The target is a carrier domain-containing protein from Ruegeria.

Target sequence: MSEQGIANFISGTILDGRQVAPSDELLMSGLLDSLAVMTLVAHLETEMQVEIPADKITFENFSSVQNVMSLLKTL

Starting binder sequence: SREERKERLKIALKLVSEVLLQLVKKEKVSEEIVEVLEELIKALENGAPLDEIRKIMKKLKKLVDQVDPKKPSSVQKKVAQTAFSIFDMLEQ

Co-folded model of the target and the binder:
Amino acid sequence: MSEQGIANFISGTILDGRQVAPSDELLMSGLLDSLAVMTLVAHLETEMQVEIPADKITFENFSSVQNVMSLLKTL
Amino acid sequence: SREERKERLKIALKLVSEVLLQLVKKEKVSEEIVEVLEELIKALENGAPLDEIRKIMKKLKKLVDQVDPKKPSSVQKKVAQTAFSIFDMLEQ
């Protein structure tokens, strides 16, 4: 999974084609709500065949595509 | 399953509460709201029963309803509404 792959999923599935840059802030901006984050989590778990621990689903880890990628590298 | 759905909703409620906490701190809207959000996040982390979460959510709603609606944070208002919506889903 790449940063572009994550950004493409968010754009296509959550934001109806609105593009996001890897460093764009996603949560305080209102681009992703917490339910949309749970949709993204399910997608990542399926695509990478990992479990994302509940305690890692945090503001810091999901505030940008870059931060999501950083989380995934630790799993 | 219904138990998996409830768990996902609790995770979502915690996350939205963290976002709201950062927004409220950044704009210095209310020290009381900060305290209630910290209480809520801690209760969710500790697996508190739904009755305890409900009491905290009622406190939060009362305080949020007292905030001046002309403040320049439409994102803050949307995030707070999402939190209340998630809790309503939890009670169903």

All structures and binding outcomes here are computational predictions, and none has been measured.

## Design 1: L90→I

Problem: What does L90→I, in the binder's helix 4, do to the starting design, the first parent?

Solution: It is predicted to be very harmful. L90 has no stable contact with the target, yet with isoleucine the binder cannot be placed reliably. The contacts do not explain this.

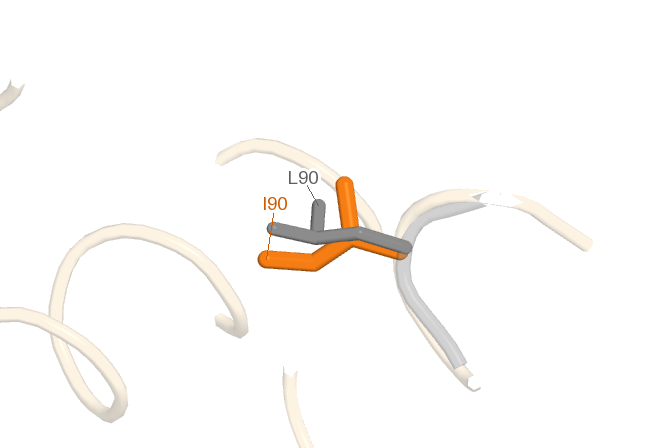
L90→I is overlaid on the parent's pose, with the old side chain gray and the new one orange; target residues, blue in other close-ups, are too distant to appear. In every panel, a dashed line is a polar contact in that particular model; the description keeps to bonds found in a majority of the models.

## Design 2: L23→R

Problem: How does L23→R, in the binder's helix 1, fare?

Solution: It scores far below the parent. L23 rests against target M28, while the arginine design has no dependable binding pose. A charged group probably suits this nonpolar neighbour poorly.

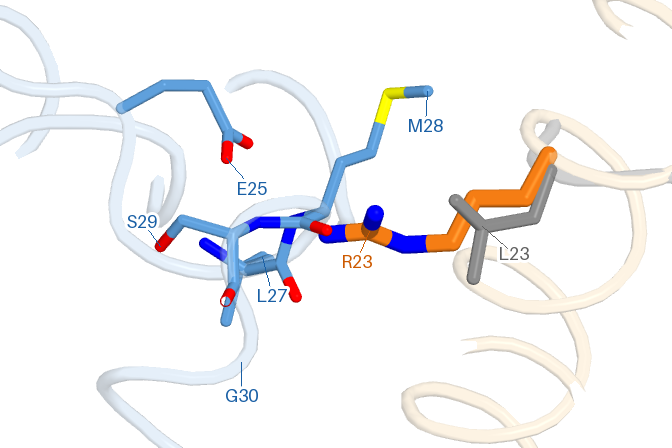
L23→R is overlaid on the parent's pose near target L27, M28 and S29.

## Design 3: E18→K

Problem: What follows from reversing a charge in binder helix 1 with E18→K?

Solution: The design underperforms badly in silico. E18 hydrogen-bonds to the backbone of target F59. Lysine's side chain cannot accept such a bond, which may be why the complex becomes uncertain.

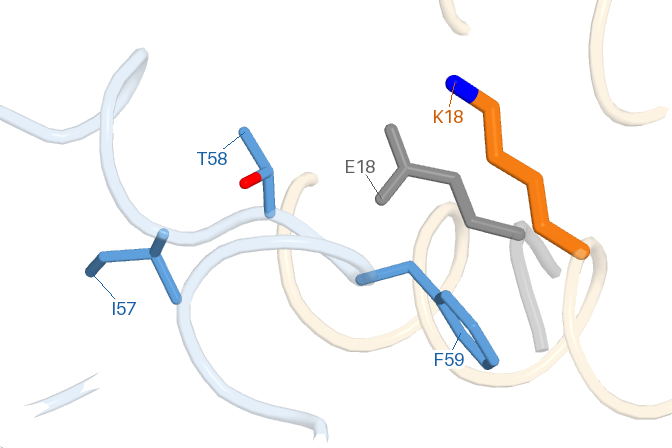
E18→K is shown with target I57, T58 and F59.

## Design 4: V19→M

Problem: V19→M lengthens a nonpolar side chain in binder helix 1. What is the effect?

Solution: The substitution is predicted to be strongly harmful. V19 sits against target L27 and F59, but methionine yields no convincing arrangement. Its long, flexible chain may fit less well than a compact, branched one.

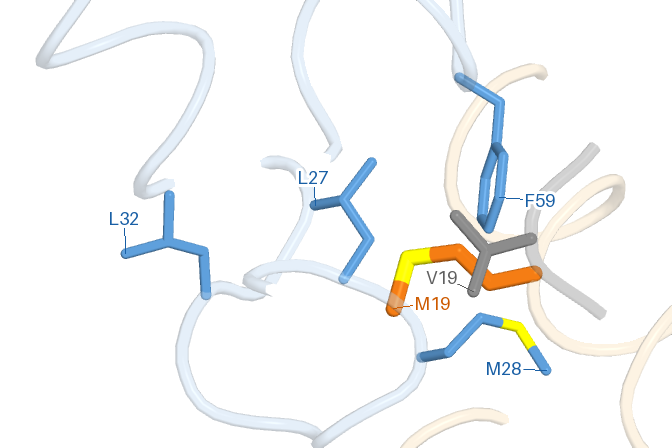
V19→M appears beside target L27, M28, L32 and F59.

## Design 5: V19→I

Problem: What does V19→I do at the same binder position?

Solution: It scores far above the parent, and this design becomes the new parent. I19 keeps valine's contact with target L27 but not with F59, and binder A12 stops packing against target S34. Those losses do not explain the gain. Possibly isoleucine fits L27 better, adding bulk while keeping the branch near the backbone that methionine lacks.

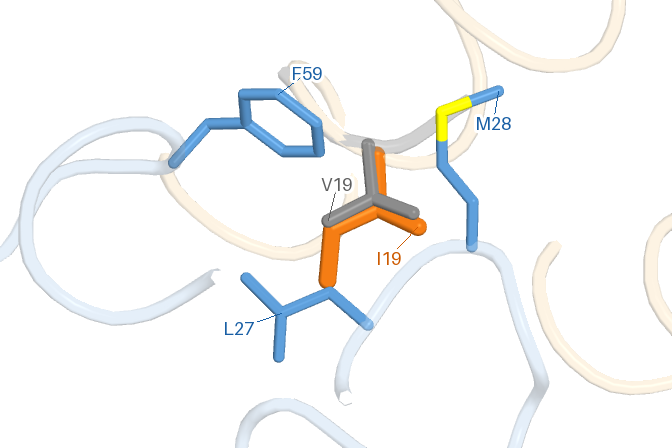
V19→I appears beside target L27, M28 and F59.

## Design 6: I11→M

Problem: With I19 carried forward, how does I11→M in binder helix 1 compare?

Solution: It falls far below the parent. I11 nestles among target M38, A54 and I57, whereas the methionine design has no well-defined pose. This nonpolar patch may also prefer a compact, branched side chain.

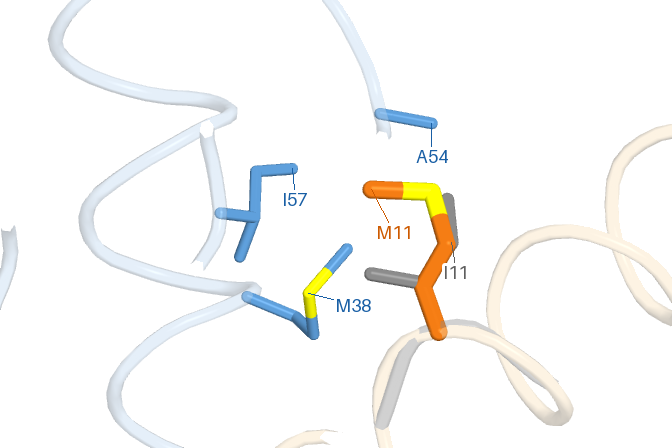
I11→M is overlaid on the parent's pose with target M38, A54 and I57.

## Design 7: E18→W

Problem: What happens when E18→W gives the binder a large aromatic side chain?

Solution: The design underperforms severely in silico, and its placement is uncertain. Tryptophan probably cannot replace glutamate as a hydrogen-bond acceptor for the backbone of target F59.

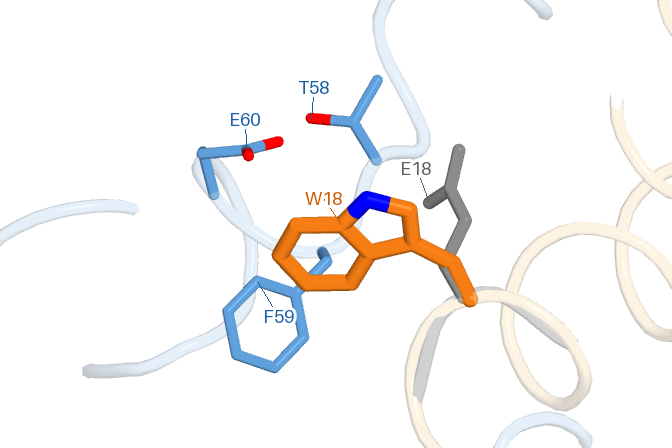
E18→W is overlaid on the parent's pose near target T58, F59 and E60.

## Design 8: E18→Q

Problem: E18→Q removes a binder charge while roughly preserving shape. How does it score?

Solution: It scores far below the parent, with no trustworthy pose. Glutamine can accept hydrogen bonds, so the result suggests that the link to the backbone of target F59 benefits from a charged carboxylate.

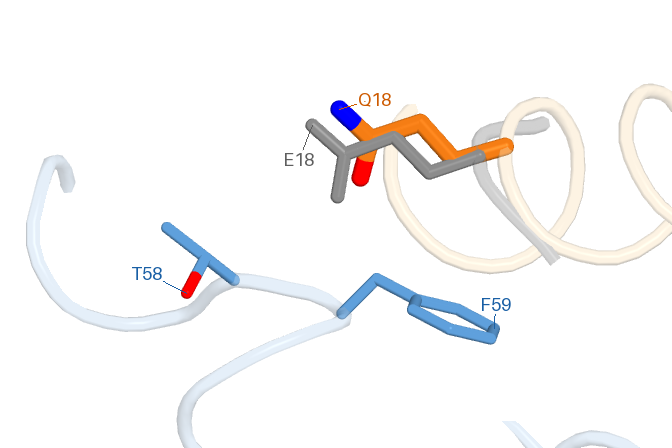
E18→Q is shown with target T58 and F59.

## Design 9: A12→V

Problem: What comes of enlarging a residue in binder helix 1 with A12→V?

Solution: It is predicted to be very harmful. A12 makes a backbone hydrogen bond to target S34, and with valine the binding mode is unresolved. The added bulk may prevent the close approach that this bond requires.

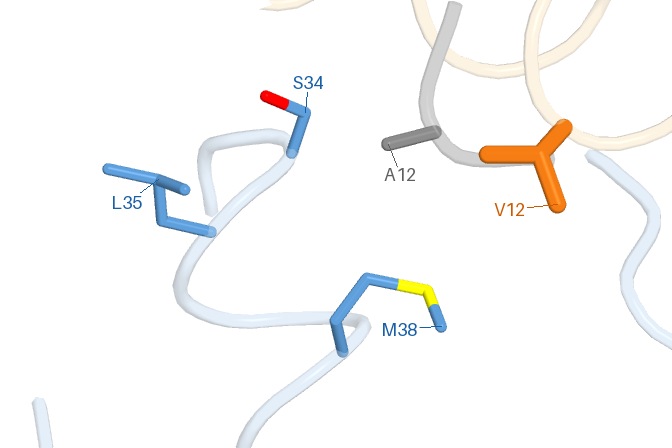
A12→V appears with target S34, L35 and M38.

## Design 10: Q22→E

Problem: How does the binder respond to a new negative charge in helix 1, Q22→E?

Solution: It scores far below the parent. Q22 lies against target M28 and F59, while the glutamate design cannot be positioned with confidence. Partly burying a charge beside these nonpolar residues is likely costly.

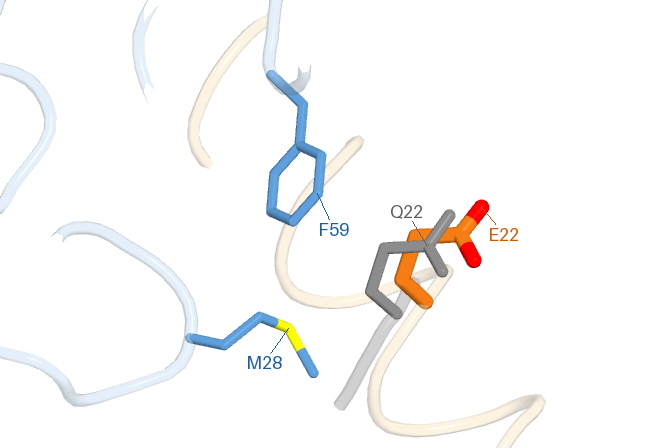
Q22→E is shown with target M28 and F59.

## Design 11: E18→D

Problem: E18→D keeps the binder's carboxylate on a shorter side chain. What results?

Solution: The design greatly underperforms in silico. Where E18 bonds to the backbone of target F59, D18 only grazes that residue, and binder K26 also loses its contact with target M28. Aspartate seems too short, so reach probably matters alongside charge.

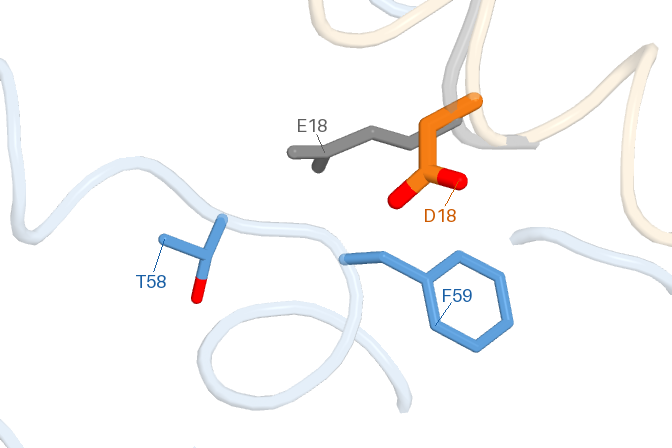
E18→D appears beside target T58 and F59.

## Design 12: R8→W

Problem: What is the effect of R8→W, early in binder helix 1?

Solution: It is predicted to be strongly harmful. R8 leans on target M38, and W8 touches both M38 and L35, but binder L15 loses its packing against target F59. The bulky ring may gain its local contact by shifting the helix.

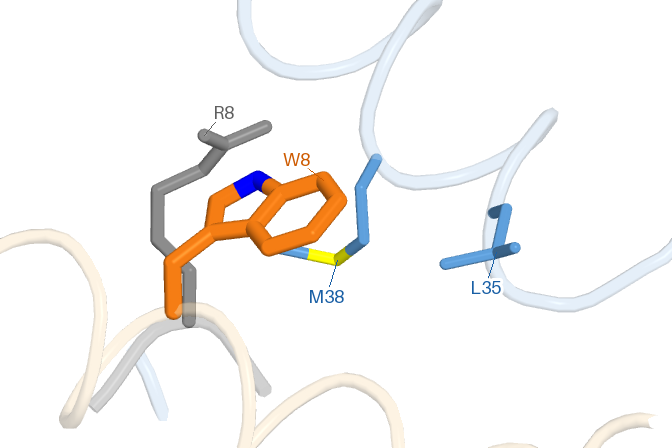
R8→W is shown with target L35 and M38.

## Design 13: I11→V

Problem: I11→V trims a carbon from the binder's side chain. Does it matter?

Solution: It is predicted to be harmless, scoring about level with the parent, which is retained. V11 still meets target M38 and I57 but not A54, while binder E18 gains packing against target F59. Valine's similar branching may preserve most of the fit.

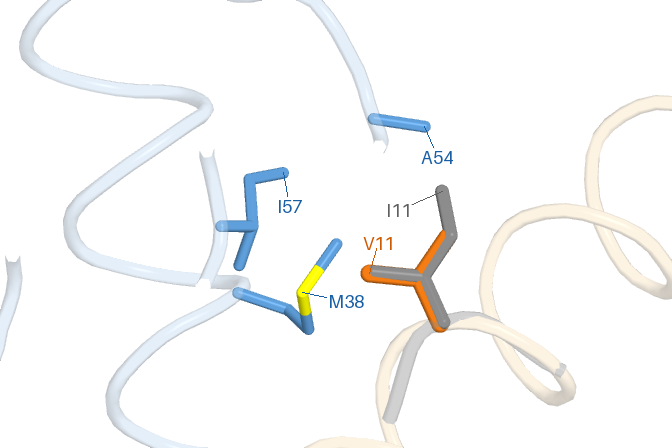
I11→V appears with target M38, A54 and I57.

## Design 14: E18→H

Problem: How does the binder fare with the polar ring introduced by E18→H?

Solution: It scores far below the parent and has no reliable pose. Histidine can form hydrogen bonds, but presumably lacks the charge and geometry with which glutamate engages the backbone of target F59.

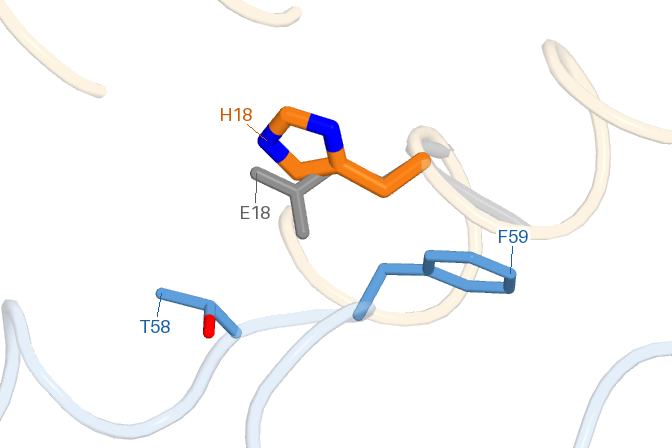
E18→H is overlaid on the parent's pose beside target T58 and F59.

## Design 15: R8→Y

Problem: What does R8→Y do in binder helix 1?

Solution: It underperforms by a wide margin in silico. Arginine's contact with target M38 gives way to an uncertain complex. Together with the tryptophan result, this suggests that a flexible or charged chain suits the position better than a rigid ring.

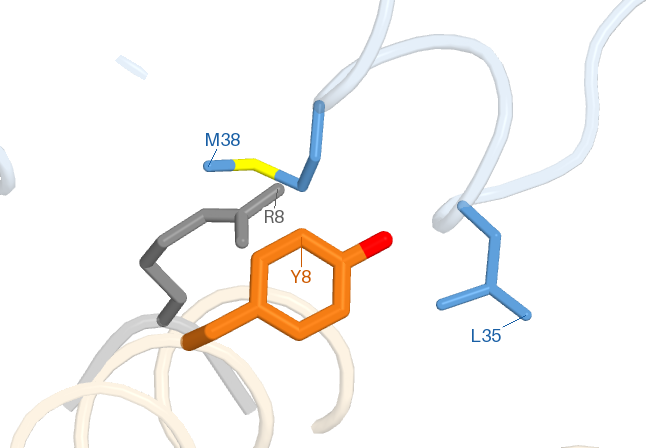
R8→Y is shown with target L35 and M38.

## Design 16: I11→W

Problem: I11→W adds nonpolar surface to binder helix 1. What is the outcome?

Solution: The substitution is predicted to be very harmful, leaving no clear binding mode. Tryptophan is probably too large for the space that isoleucine occupies among target M38, A54 and I57.

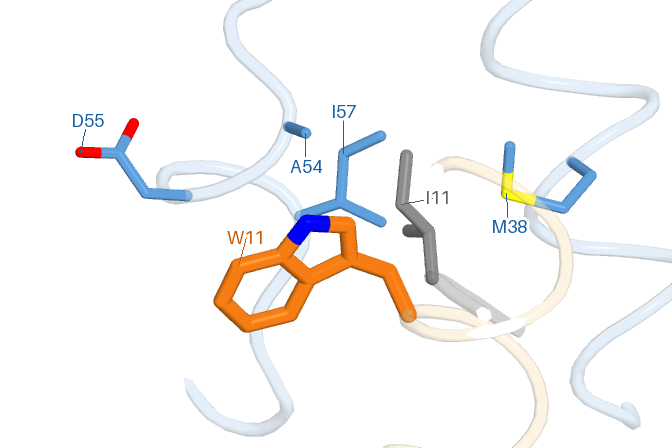
I11→W appears with target M38, A54, D55 and I57.

## Design 17: V16→A

Problem: What comes of shrinking a residue in binder helix 1 with V16→A?

Solution: The design far outperforms the parent in silico and replaces it. Both valine and alanine only brush target S34, so the contacts do not account for the gain. Alanine favors helices and may stabilize helix 1, or it may ease crowding near S34.

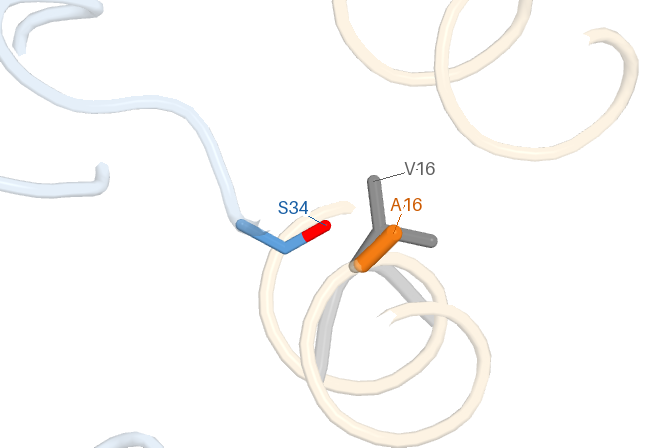
V16→A is shown beside target S34.

## Design 18: L23→Q

Problem: With A16 and I19 in the binder, how does L23→Q compare?

Solution: It scores below the parent and is not kept. Glutamine touches target M28 as leucine does, but its polar amide is probably a poorer partner for methionine. This agrees with the larger drop for charged arginine on the starting design.

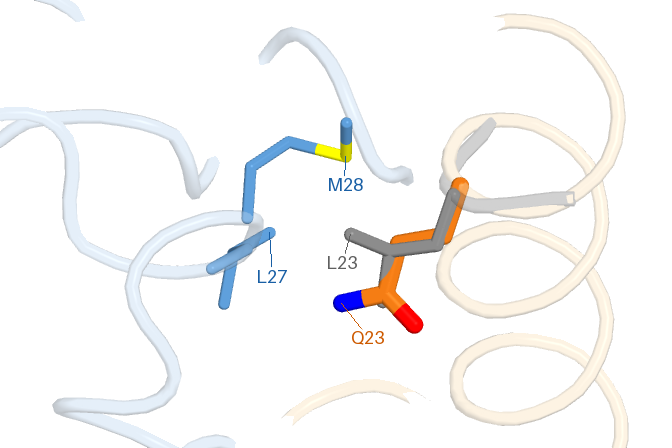
L23→Q appears with target L27 and M28.

## What the target wants

The best design carries V19→I and V16→A, and scores far above the start with a confidently predicted interface.

Final binder sequence: SREERKERLKIALKLASEILLQLVKKEKVSEEIVEVLEELIKALENGAPLDEIRKIMKKLKKLVDQVDPKKPSSVQKKVAQTAFSIFDMLEQ

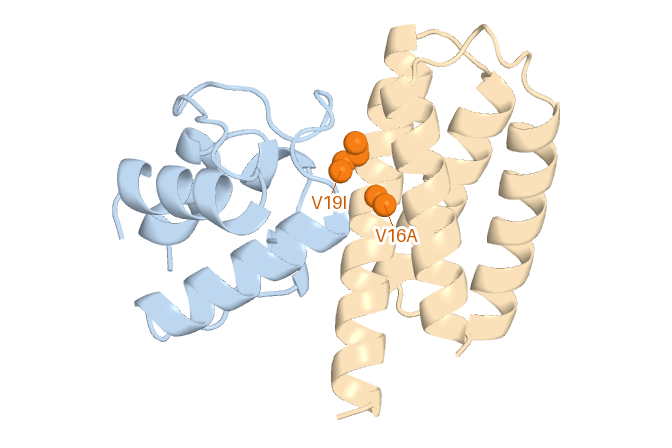
The final complex shows the target in pale blue and the binder in pale orange, with the substituted A16 and I19 side chains as orange spheres.

The predictions favor a binder that lays helix 1 along a largely nonpolar surface. Binder L15 contacts target S34, V37, T58 and F59, and binder K26 meets target M28. From helix 4, V75 rests on target S29 and G30, and I86 on target L35. These binder positions are not varied, so their preferences are untested.

Among the varied positions, the predictions favor isoleucine or valine at 11, against target M38 and I57, and isoleucine at 19, against target L27. They favor alanine at 12 and 16 near target S34, neutral glutamine at 22 and leucine at 23 beside target M28, and arginine at 8 on target M38. At 18, glutamate bonds to the backbone of target F59 and scores far above every replacement tried.

The predictions argue against aromatic rings at binder positions 8 and 11, methionine at 11 and 19, extra bulk at 12 and 16, a negative charge at 22, and polar or charged side chains at 23. They also favor keeping binder L90, although it makes no lasting contact with the target.